Antibody Fv design against Gar1

The target was the H/ACA RNA-protein complex protein Gar1 from Methanosarcinales.

Target sequence: MKTLGTVLHTSSHKNLIVRGDENKKTLLPRMNNVVFNRKMKKLGKVNDVFGPVDHPYFSVRLYQNVANEELLNLKHKHVYVK

Starting Fv, with its heavy chain (HC) and light chain (LC) each numbered sequentially: VH: EVQLVQSGAEVKKPGASVKVSCKASGYTFTSYTMHWVRQAPGQGLEWIGGIYPGKGKTIYRRKFQGRVTMTADTSTSTVYMELSSLRSEDTAVYYCARRFYPSFDYWGQGTLVTVSS VL: DVQVTQSPSSLSASVGDRVTITCRSSQSKNLELAKYMISWYLHKPGKAPQLLIYEGSTRASGVPDRFSGSGSGTDFTLTISSLQPEDFATYYCMQANKDRYTFGQGTKVEIK

Predicted complex (target, then binder):
């Protein structure tokens, strides 16, 4: 598991807004990569990538089965990709 | 502790070139891109371009493409901006600024460049 | 490229006033991410610009809590809750668009 980044916000449309890791040498996650919490639970898929290669931002489309309480607990936490 | 110290004021004639320096200290120079922003008298801030010092990759605002060159010397932790074919409207204070994406967190003191005949 | 328009261009205010400055982006894509690309700067003649707010609403280190940033979509706001003598300056918003940057035209805040 590699760190995708830190959760900044959950949008009203059930997207996570994630600030990417500042590791400039890491390959960027591809669209539709699956995103996990630290307990290896699937949260959703990368929906959009924005910003320069060395400071990417991500939108993650959440799966319908991710509970609202779980979303609130993700703020300021790391999320991961394979 | 981060400091950006720029070279002194310049007076140039139209058609000349100017090269402004920005010496960085207090951080790992190659870990941040360095950008240049200017302000002409009575005008707002205008982004010119930036450089990644580690690899020398540059990006320039289209308006300056072909007239601006940015370079970096990692041995002295210094960035340079050269603007050629100077015109009176290039009279401005030129700032270097360190990028902390998506913002500029530290700025040099500014360098006044005056272009007059 | 992205256009960024500030309002008002200038205003007169007294110490203690609440001041609101707005910034509007022409960006039509990536609107959920757009607000995180906004930063605000204070600029006084003869001084370097100073970062106040980045990622839309995060205060830079050492910036007093009377400064706040907000907004969503294409509309963003800097608020100064109680204007102080040192706050008379010109304020700029800036939007990052990938590796390019656009400043608003500035808002001059003058003493009444």
């Amino acid at each position: 598991m590699k760190t995708l980044g830190t959760v900044l916000h959950t949008s009203s449309h059930k997207n996570l807004i994630v600030r990417g890791d500042e590791n400039k040498k890491t390959l960027l996650p591809r669209m539709n990569n699956v995103v996990f919490n630290r307990k290896m639970k699937k949260l959703g898929k990368v929906n959009d990538v924005f910003g320069p290669v060395d400071h990417p931002y991500f939108s993650v489309r959440l799966y319908q089965n991710v509970a609202n309480e779980e979303l609130l607990n993700l703020k300021h936490k790391h999320v991961y990709v394979k | 502790e981060v400091q950006l110290v720029q070279s002194g004021a310049e007076v140039k004639k139209p058609g000349a070139s100017v090269k402004v320096s920005c010496k960085a200290s207090g951080y790992t120079f190659t870990s941040y891109t360095m950008h240049w922003v200017r302000q002409a008298p009575g005008q707002g801030l205008e982004w010119i371009g930036g450089i990644y010092p580690g690899k020398g990759k540059t990006i320039y605002r289209r308006k300056f493409q072909g007239r601006v060159t940015m370079t970096a010397d990692t041995s002295t932790s210094t960035v340079y901006m050269e603007l050629s074919s100077l015109r009176s409207e290039d009279t401005a204070v030129y700032y270097c600024a360190r990028r902390f994406y998506p913002s500029f967190d530290y700025w040099g003191q500014g360098t006044l460049v005056t272009v007059s005949s | 490229d992205v256009q960024v328009t500030q309002s008002p261009s200038s205003l007169s205010a007294s110490v203690g006033d609440r001041v609101t400055i707005t910034c509007r982006s022409s960006q039509s894509k990536n609107l959920e991410l757009a607000k995180y690309m906004i930063s605000w700067y204070l600029h006084k003649p003869g001084k370097a610009p100073q970062l106040l707010i980045y990622e839309g609403s995060t205060r830079a280190s050492g910036v007093p809590d009377r400064f706040s940033g907000s907004g969503s979509g294409t509309d963003f706001t800097l608020t100064i809750s109680s204007l102080q003598p040192e706050d008379f300056a010109t304020y700029y918003c800036m939007q990052a668009n990938k590796d390019r940057y656009t400043f608003g035209q500035g808002t001059k805040v003058e003493i009444k």

All structures and binding outcomes here were predicted by computer, not measured.

1. LC L33Q, in CDR-L1, left predicted binding about unchanged, so the starting Fv remained the reference, the best design so far and the base for the next. Leucine had packed against Gar1 Ile17 and Phe50. Glutamine kept Phe50 and hydrogen-bonded to Gar1 Asp48, while LC Asn30 lost its contacts with both, so the gain and losses may have cancelled.

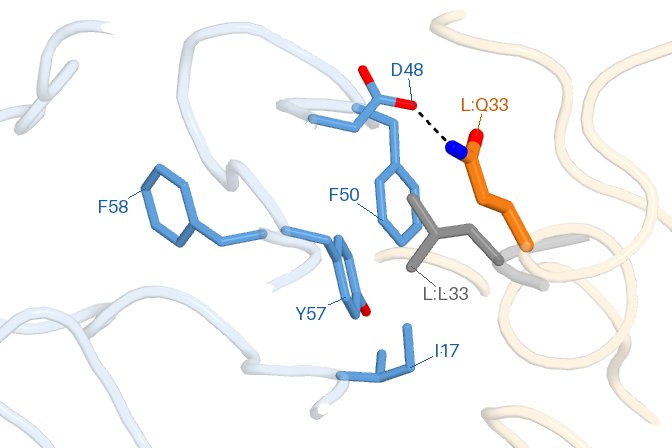
LC L33Q with Gar1 Ile17, Asp48 and Phe50, showing the old side chain in gray, the new one in orange and target residues in blue. Dashes in these pictures mark polar contacts in a single prediction; the text goes by what most predictions agree on, which may be fewer bonds.

2. HC Y101R, in CDR-H3, was predicted to strengthen binding greatly and gave the new reference. Tyrosine had rested on Gar1 Pro52, His55 and Tyr57. Arginine lay against Gar1 Arg19 and His55, while HC Arg99 and Pro102 picked up Pro52, the latter also reaching Tyr57. This repacking of the loop perhaps outweighed the cost of bringing two positive charges together.

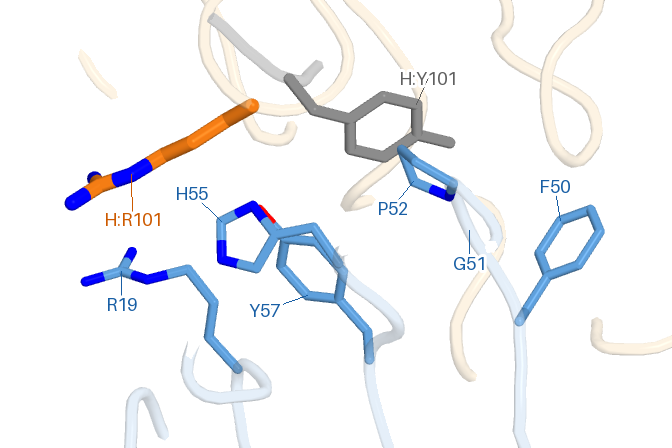
HC Y101R with Gar1 Arg19, Pro52, His55 and Tyr57.

3. With LC M37I, the modelled interface deteriorated sharply, and the substitution was dropped. This CDR-L1 methionine had touched Gar1 Phe50, Gly51 and Tyr57, whereas isoleucine reached only Phe50. A long, flexible side chain may be better at fitting against both aromatic rings.

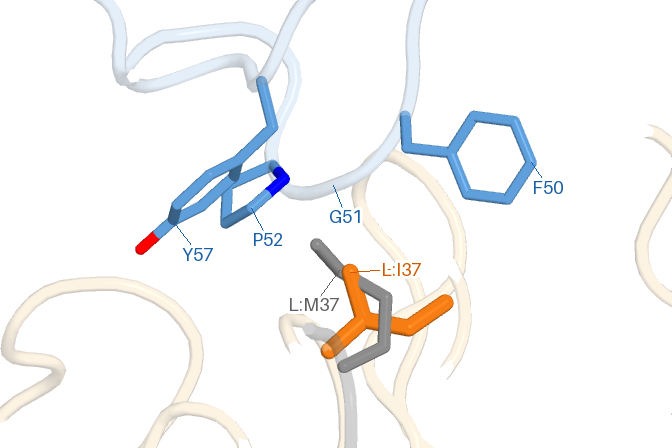
LC M37I with Gar1 Phe50, Gly51 and Tyr57.

4. LC Q27T, N30V, E32N and Y36F together made a poorer predicted binder, which was set aside. Along CDR-L1, position 27 lost Gar1 Phe50, position 30 its hydrogen bond to Asp48, and position 32 its hydrogen bonds to Ser11, Asn15 and Ser59. LC Phe36 kept Gar1 Ile17 but exchanged Leu8 and Tyr57 for His9. The lost polar contacts were a plausible cause, though no single substitution could be blamed.

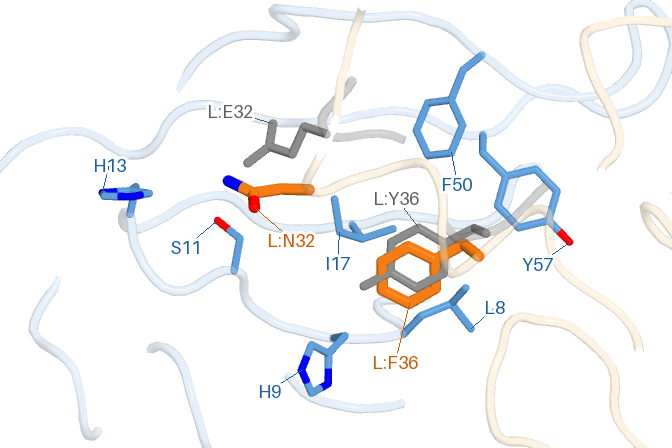
LC Y36F and E32N with Gar1 Leu8, His9, Ser11, His13 and Ile17.

5. HC R99V with LC L31Y, M37V and K98Y performed about level with the reference in silico and was not adopted. HC Val99 gave up a salt bridge to Gar1 Asp54 and leaned on His55 instead. LC Val37 held both Gar1 Phe50 and Tyr57, unlike the earlier isoleucine, while the new tyrosines made little or no contact. Gains elsewhere, including a hydrogen bond from LC Tyr36 to Gar1 His9, may have offset the losses.

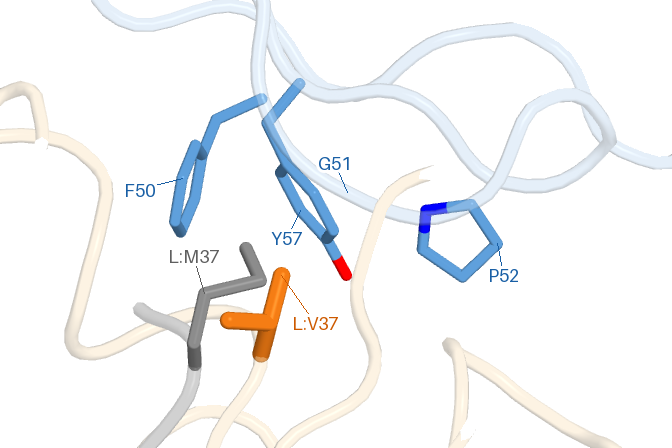
LC M37V with Gar1 Phe50, Gly51 and Tyr57.

6. LC L33H was neither superior nor inferior by the score, so leucine stayed. In the reference it sat among Gar1 Ile17, Asp48 to Phe50, and Tyr57 to Ser59. Histidine packed only against Phe50 but hydrogen-bonded to Asp48. As with glutamine, a polar bond seemed able to make up for lost packing.

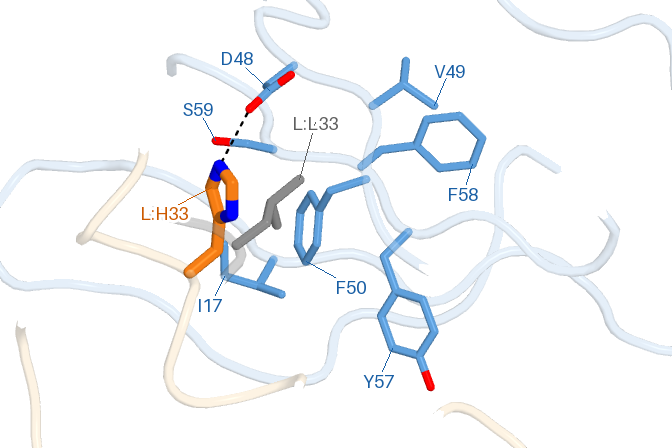
LC L33H with Gar1 Ile17, Asp48, Phe50 and Tyr57.

7. LC L33V underperformed in silico and was discarded. Of leucine's many partners, the shorter valine retained Gar1 Ile17 and Phe50. It probably suffered because it neither filled the site nor offered the hydrogen bond that glutamine and histidine had made.

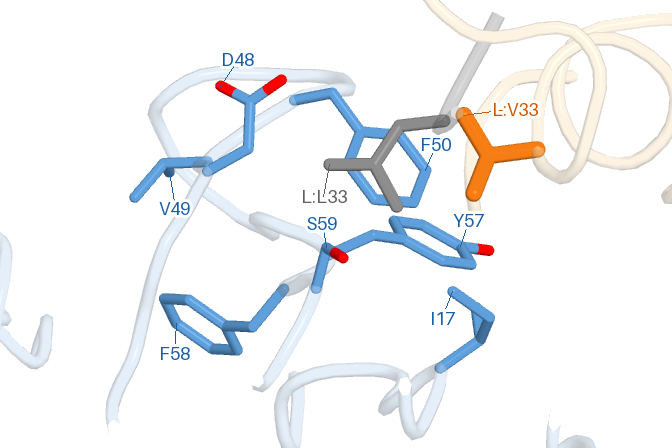
LC L33V with Gar1 Ile17, Val49, Phe50 and Tyr57.

8. After LC E32D, predicted binding was much the same, and the reference stood. Glutamate had hydrogen-bonded to Gar1 Ser11, Asn15 and Ser59, while the shorter aspartate bonded only to Asn15. An acid that reached Asn15 appeared to be sufficient.

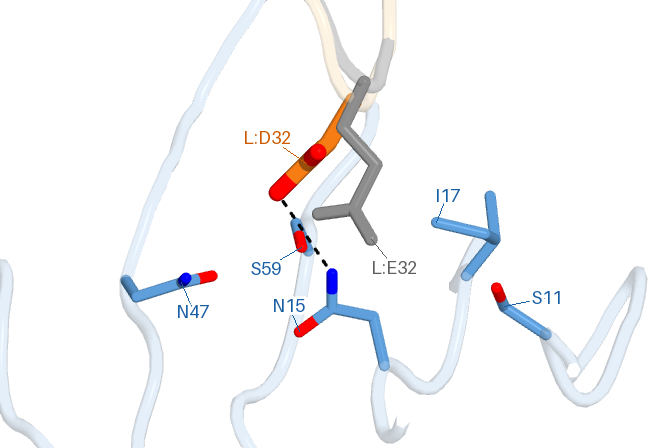
LC E32D with Gar1 Ser11, Asn15 and Ser59.

9. LC N97S, in CDR-L3, gave a better predicted binder, which became the reference. Both residues packed against Gar1 Phe50, and the difference lay next door. LC Lys98 formed backbone-to-backbone hydrogen bonds with Gar1 Gly51 and Val53, while LC Asp99 let go of Val53. The smaller serine may have let the two main chains pair up.

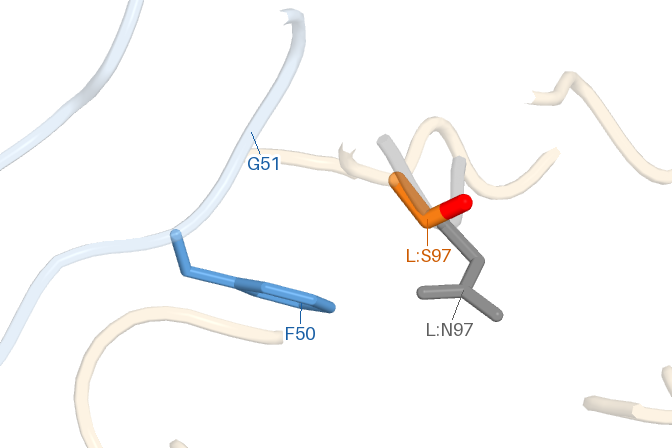
LC N97S with Gar1 Phe50 and Gly51.

10. HC R101Y, a return to the starting residue, was far inferior by the score, so arginine stayed. It had packed against Gar1 Arg19 and His55 and made a backbone hydrogen bond to Glu22. The tyrosine design could not be placed reliably on the target, leaving no contacts to explain the drop.

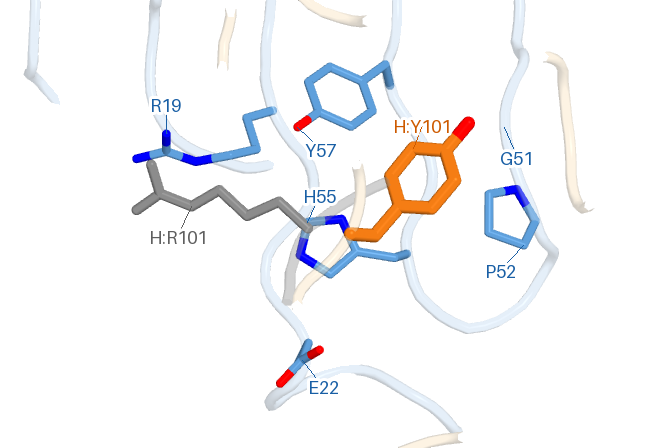
HC R101Y with Gar1 Arg19, Glu22 and His55.

11. HC F100L, R101Y and P102T with LC D99N outperformed the reference in silico, and all were carried forward. HC Tyr101 lay against Gar1 Arg19 and His55 as arginine had, but without the like charge. HC Thr102 kept proline's contacts with Gar1 Pro52 and Tyr57, and neither HC Leu100 nor LC Asn99 touched the target consistently. Given design 10, tyrosine's value seemed to depend on the accompanying substitutions, though which of them mattered was unresolved.

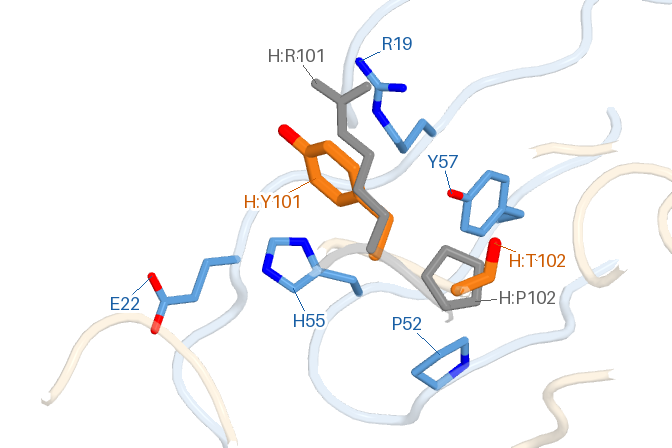
HC R101Y and P102T with Gar1 Arg19, Pro52, His55 and Tyr57.

12. HC Y101L and T102E with LC S97Y and K98E were predicted to weaken binding severely and were rejected. The old CDR-H3 residues had covered Gar1 Arg19, Pro52, His55 and Tyr57, and LC Lys98 had paired with the backbone of Val53. No trustworthy arrangement of the new complex emerged, so the loss could not be traced to any one change.

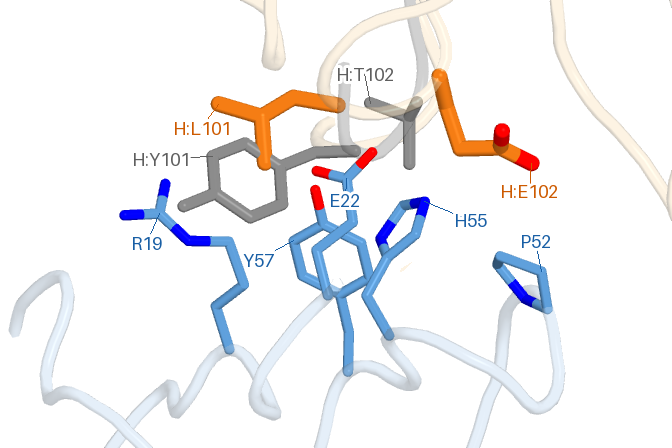
HC Y101L and T102E with Gar1 Arg19, Pro52, His55 and Tyr57.

13. LC S97F produced a poorer predicted binder, and serine was retained. Phenylalanine packed against Gar1 Phe50, which serine by then only grazed. However, the backbone bond between LC Lys98 and Gar1 Val53 disappeared, and LC Asn99 engaged Val53 instead. This roughly reversed the shift in design 9, again suggesting that a small residue favored main-chain pairing.

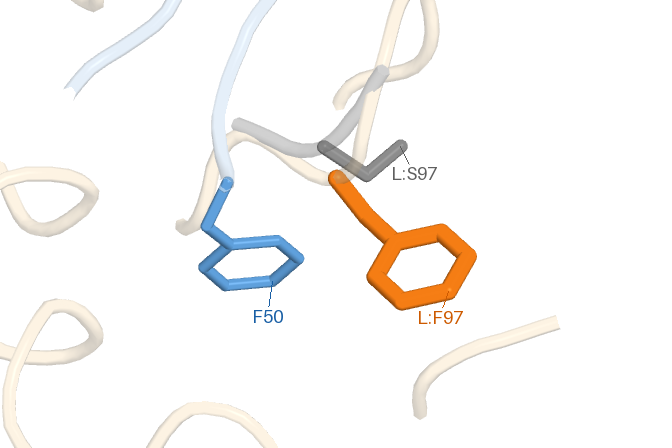
LC S97F with Gar1 Phe50.

14. LC N30L underperformed by a wide margin in silico and was not kept. Asparagine had hydrogen-bonded to Gar1 Asp48 while touching Phe50, and leucine preserved only the Phe50 contact. LC Gln27 also lost Gar1 Phe50, and LC Glu32 its bond to Ser59. The amide probably helped anchor CDR-L1 to the acid, which a hydrocarbon of similar size cannot do.

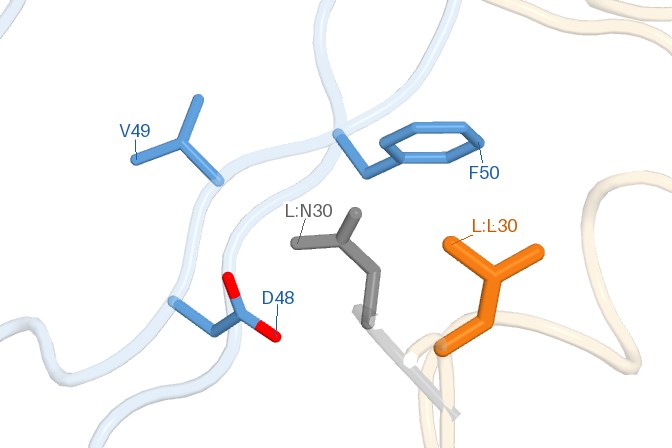
LC N30L with Gar1 Asp48, Val49 and Phe50.

15. With LC A34I, the modelled interface improved, and this design became the reference. Neither alanine nor isoleucine made lasting contact with Gar1, so the contacts did not explain the gain. The larger side chain might have steadied CDR-L1 from within.

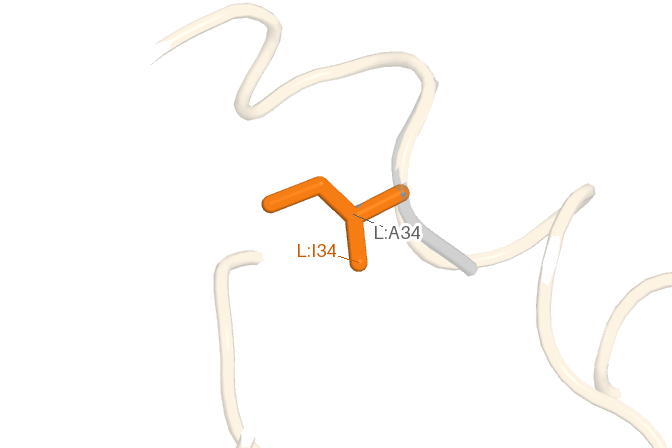
LC A34I, with no Gar1 residue near enough to be drawn.

16. LC N30H, L31F, L33Y and M37E together yielded a much poorer predicted binder, leaving the reference in place. LC His30 and Tyr33 both hydrogen-bonded to Gar1 Asp48, and LC Phe31 made no stable contact. LC position 33 lost Gar1 Ile17, Val49, Tyr57 and Phe58, while LC Glu37 lost Tyr57 but bonded to the Gly51 backbone. Extra bulk and a charge may have suited this largely nonpolar patch badly, although their effects could not be separated.

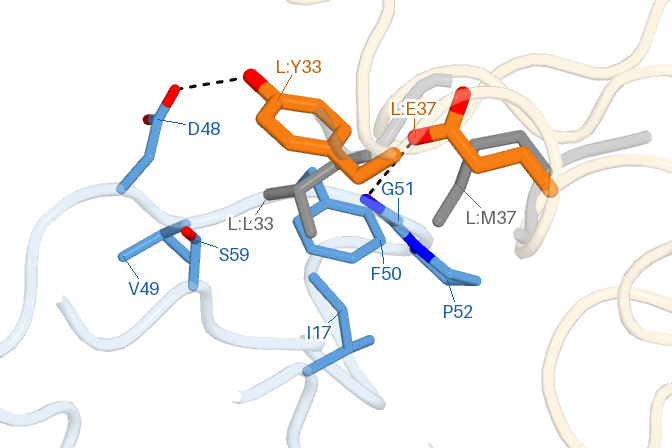
LC L33Y and M37E with Gar1 Ile17, Asp48, Phe50 and Gly51.

17. LC A96V, in CDR-L3, was predicted to weaken binding greatly and was dropped. Alanine had only brushed Gar1 Phe50, whereas valine pressed on Pro52. As in design 13, LC Lys98 lost its backbone bond to Gar1 Val53. The added bulk may have held the loops apart, and a new hydrogen bond from HC Tyr52 to Gar1 Asp54 did not compensate.

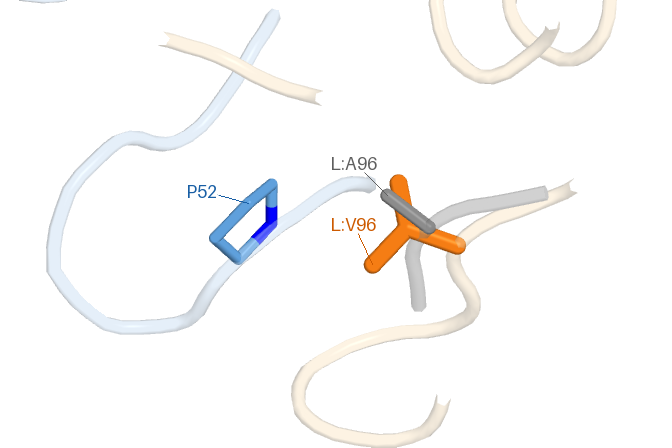
LC A96V with Gar1 Pro52.

The best design overall was design 15, a far better predicted binder than the start, with a confidently modelled interface. It carried HC F100L and P102T and LC A34I, N97S and D99N, with HC position 101 back at tyrosine.

Final sequence: VH: EVQLVQSGAEVKKPGASVKVSCKASGYTFTSYTMHWVRQAPGQGLEWIGGIYPGKGKTIYRRKFQGRVTMTADTSTSTVYMELSSLRSEDTAVYYCARRLYTSFDYWGQGTLVTVSS VL: DVQVTQSPSSLSASVGDRVTITCRSSQSKNLELIKYMISWYLHKPGKAPQLLIYEGSTRASGVPDRFSGSGSGTDFTLTISSLQPEDFATYYCMQASKNRYTFGQGTKVEIK

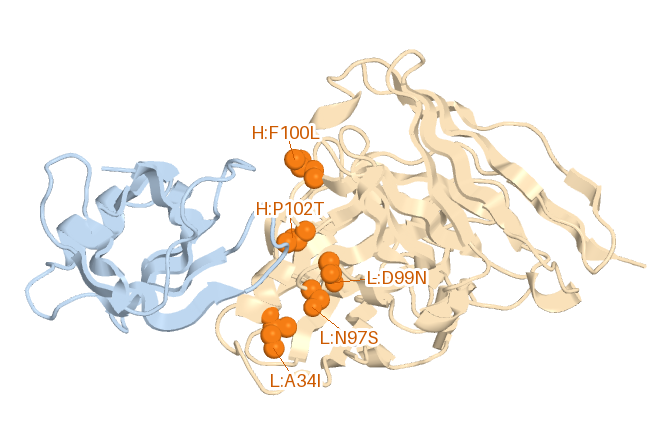
The whole final complex, with Gar1 in pale blue, the Fv in pale orange and side chains that differ from the start as orange spheres.

The predictions favored a binder that covered the Gar1 strands around Ile17, Phe50 and Tyr57 with hydrophobic CDR-L1 side chains, here LC Leu33, Tyr36 and Met37. LC position 33 also accepted glutamine or histidine bonded to Gar1 Asp48, and LC position 34 preferred isoleucine to alanine without directly engaging the target. Around this patch, the favored partners were polar: LC Asn30 for Gar1 Asp48, and either acid at LC position 32 for Asn15. The final model also had salt bridges from LC Glu55 to Gar1 Arg19 and from HC Arg99 to Asp54, though neither was tested alone.

At the Gar1 loop from Gly51 to His55, the predictions favored small residues at LC positions 96 and 97, apparently so that the LC Lys98 backbone could pair with Val53. HC position 101 did best with a large side chain across Gar1 Arg19 and His55, either arginine or tyrosine accompanied by the other substitutions of design 11. The changes to avoid, by these predictions, were leucine at LC position 30, valine at 33, isoleucine at 37 and added bulk at 96 or 97.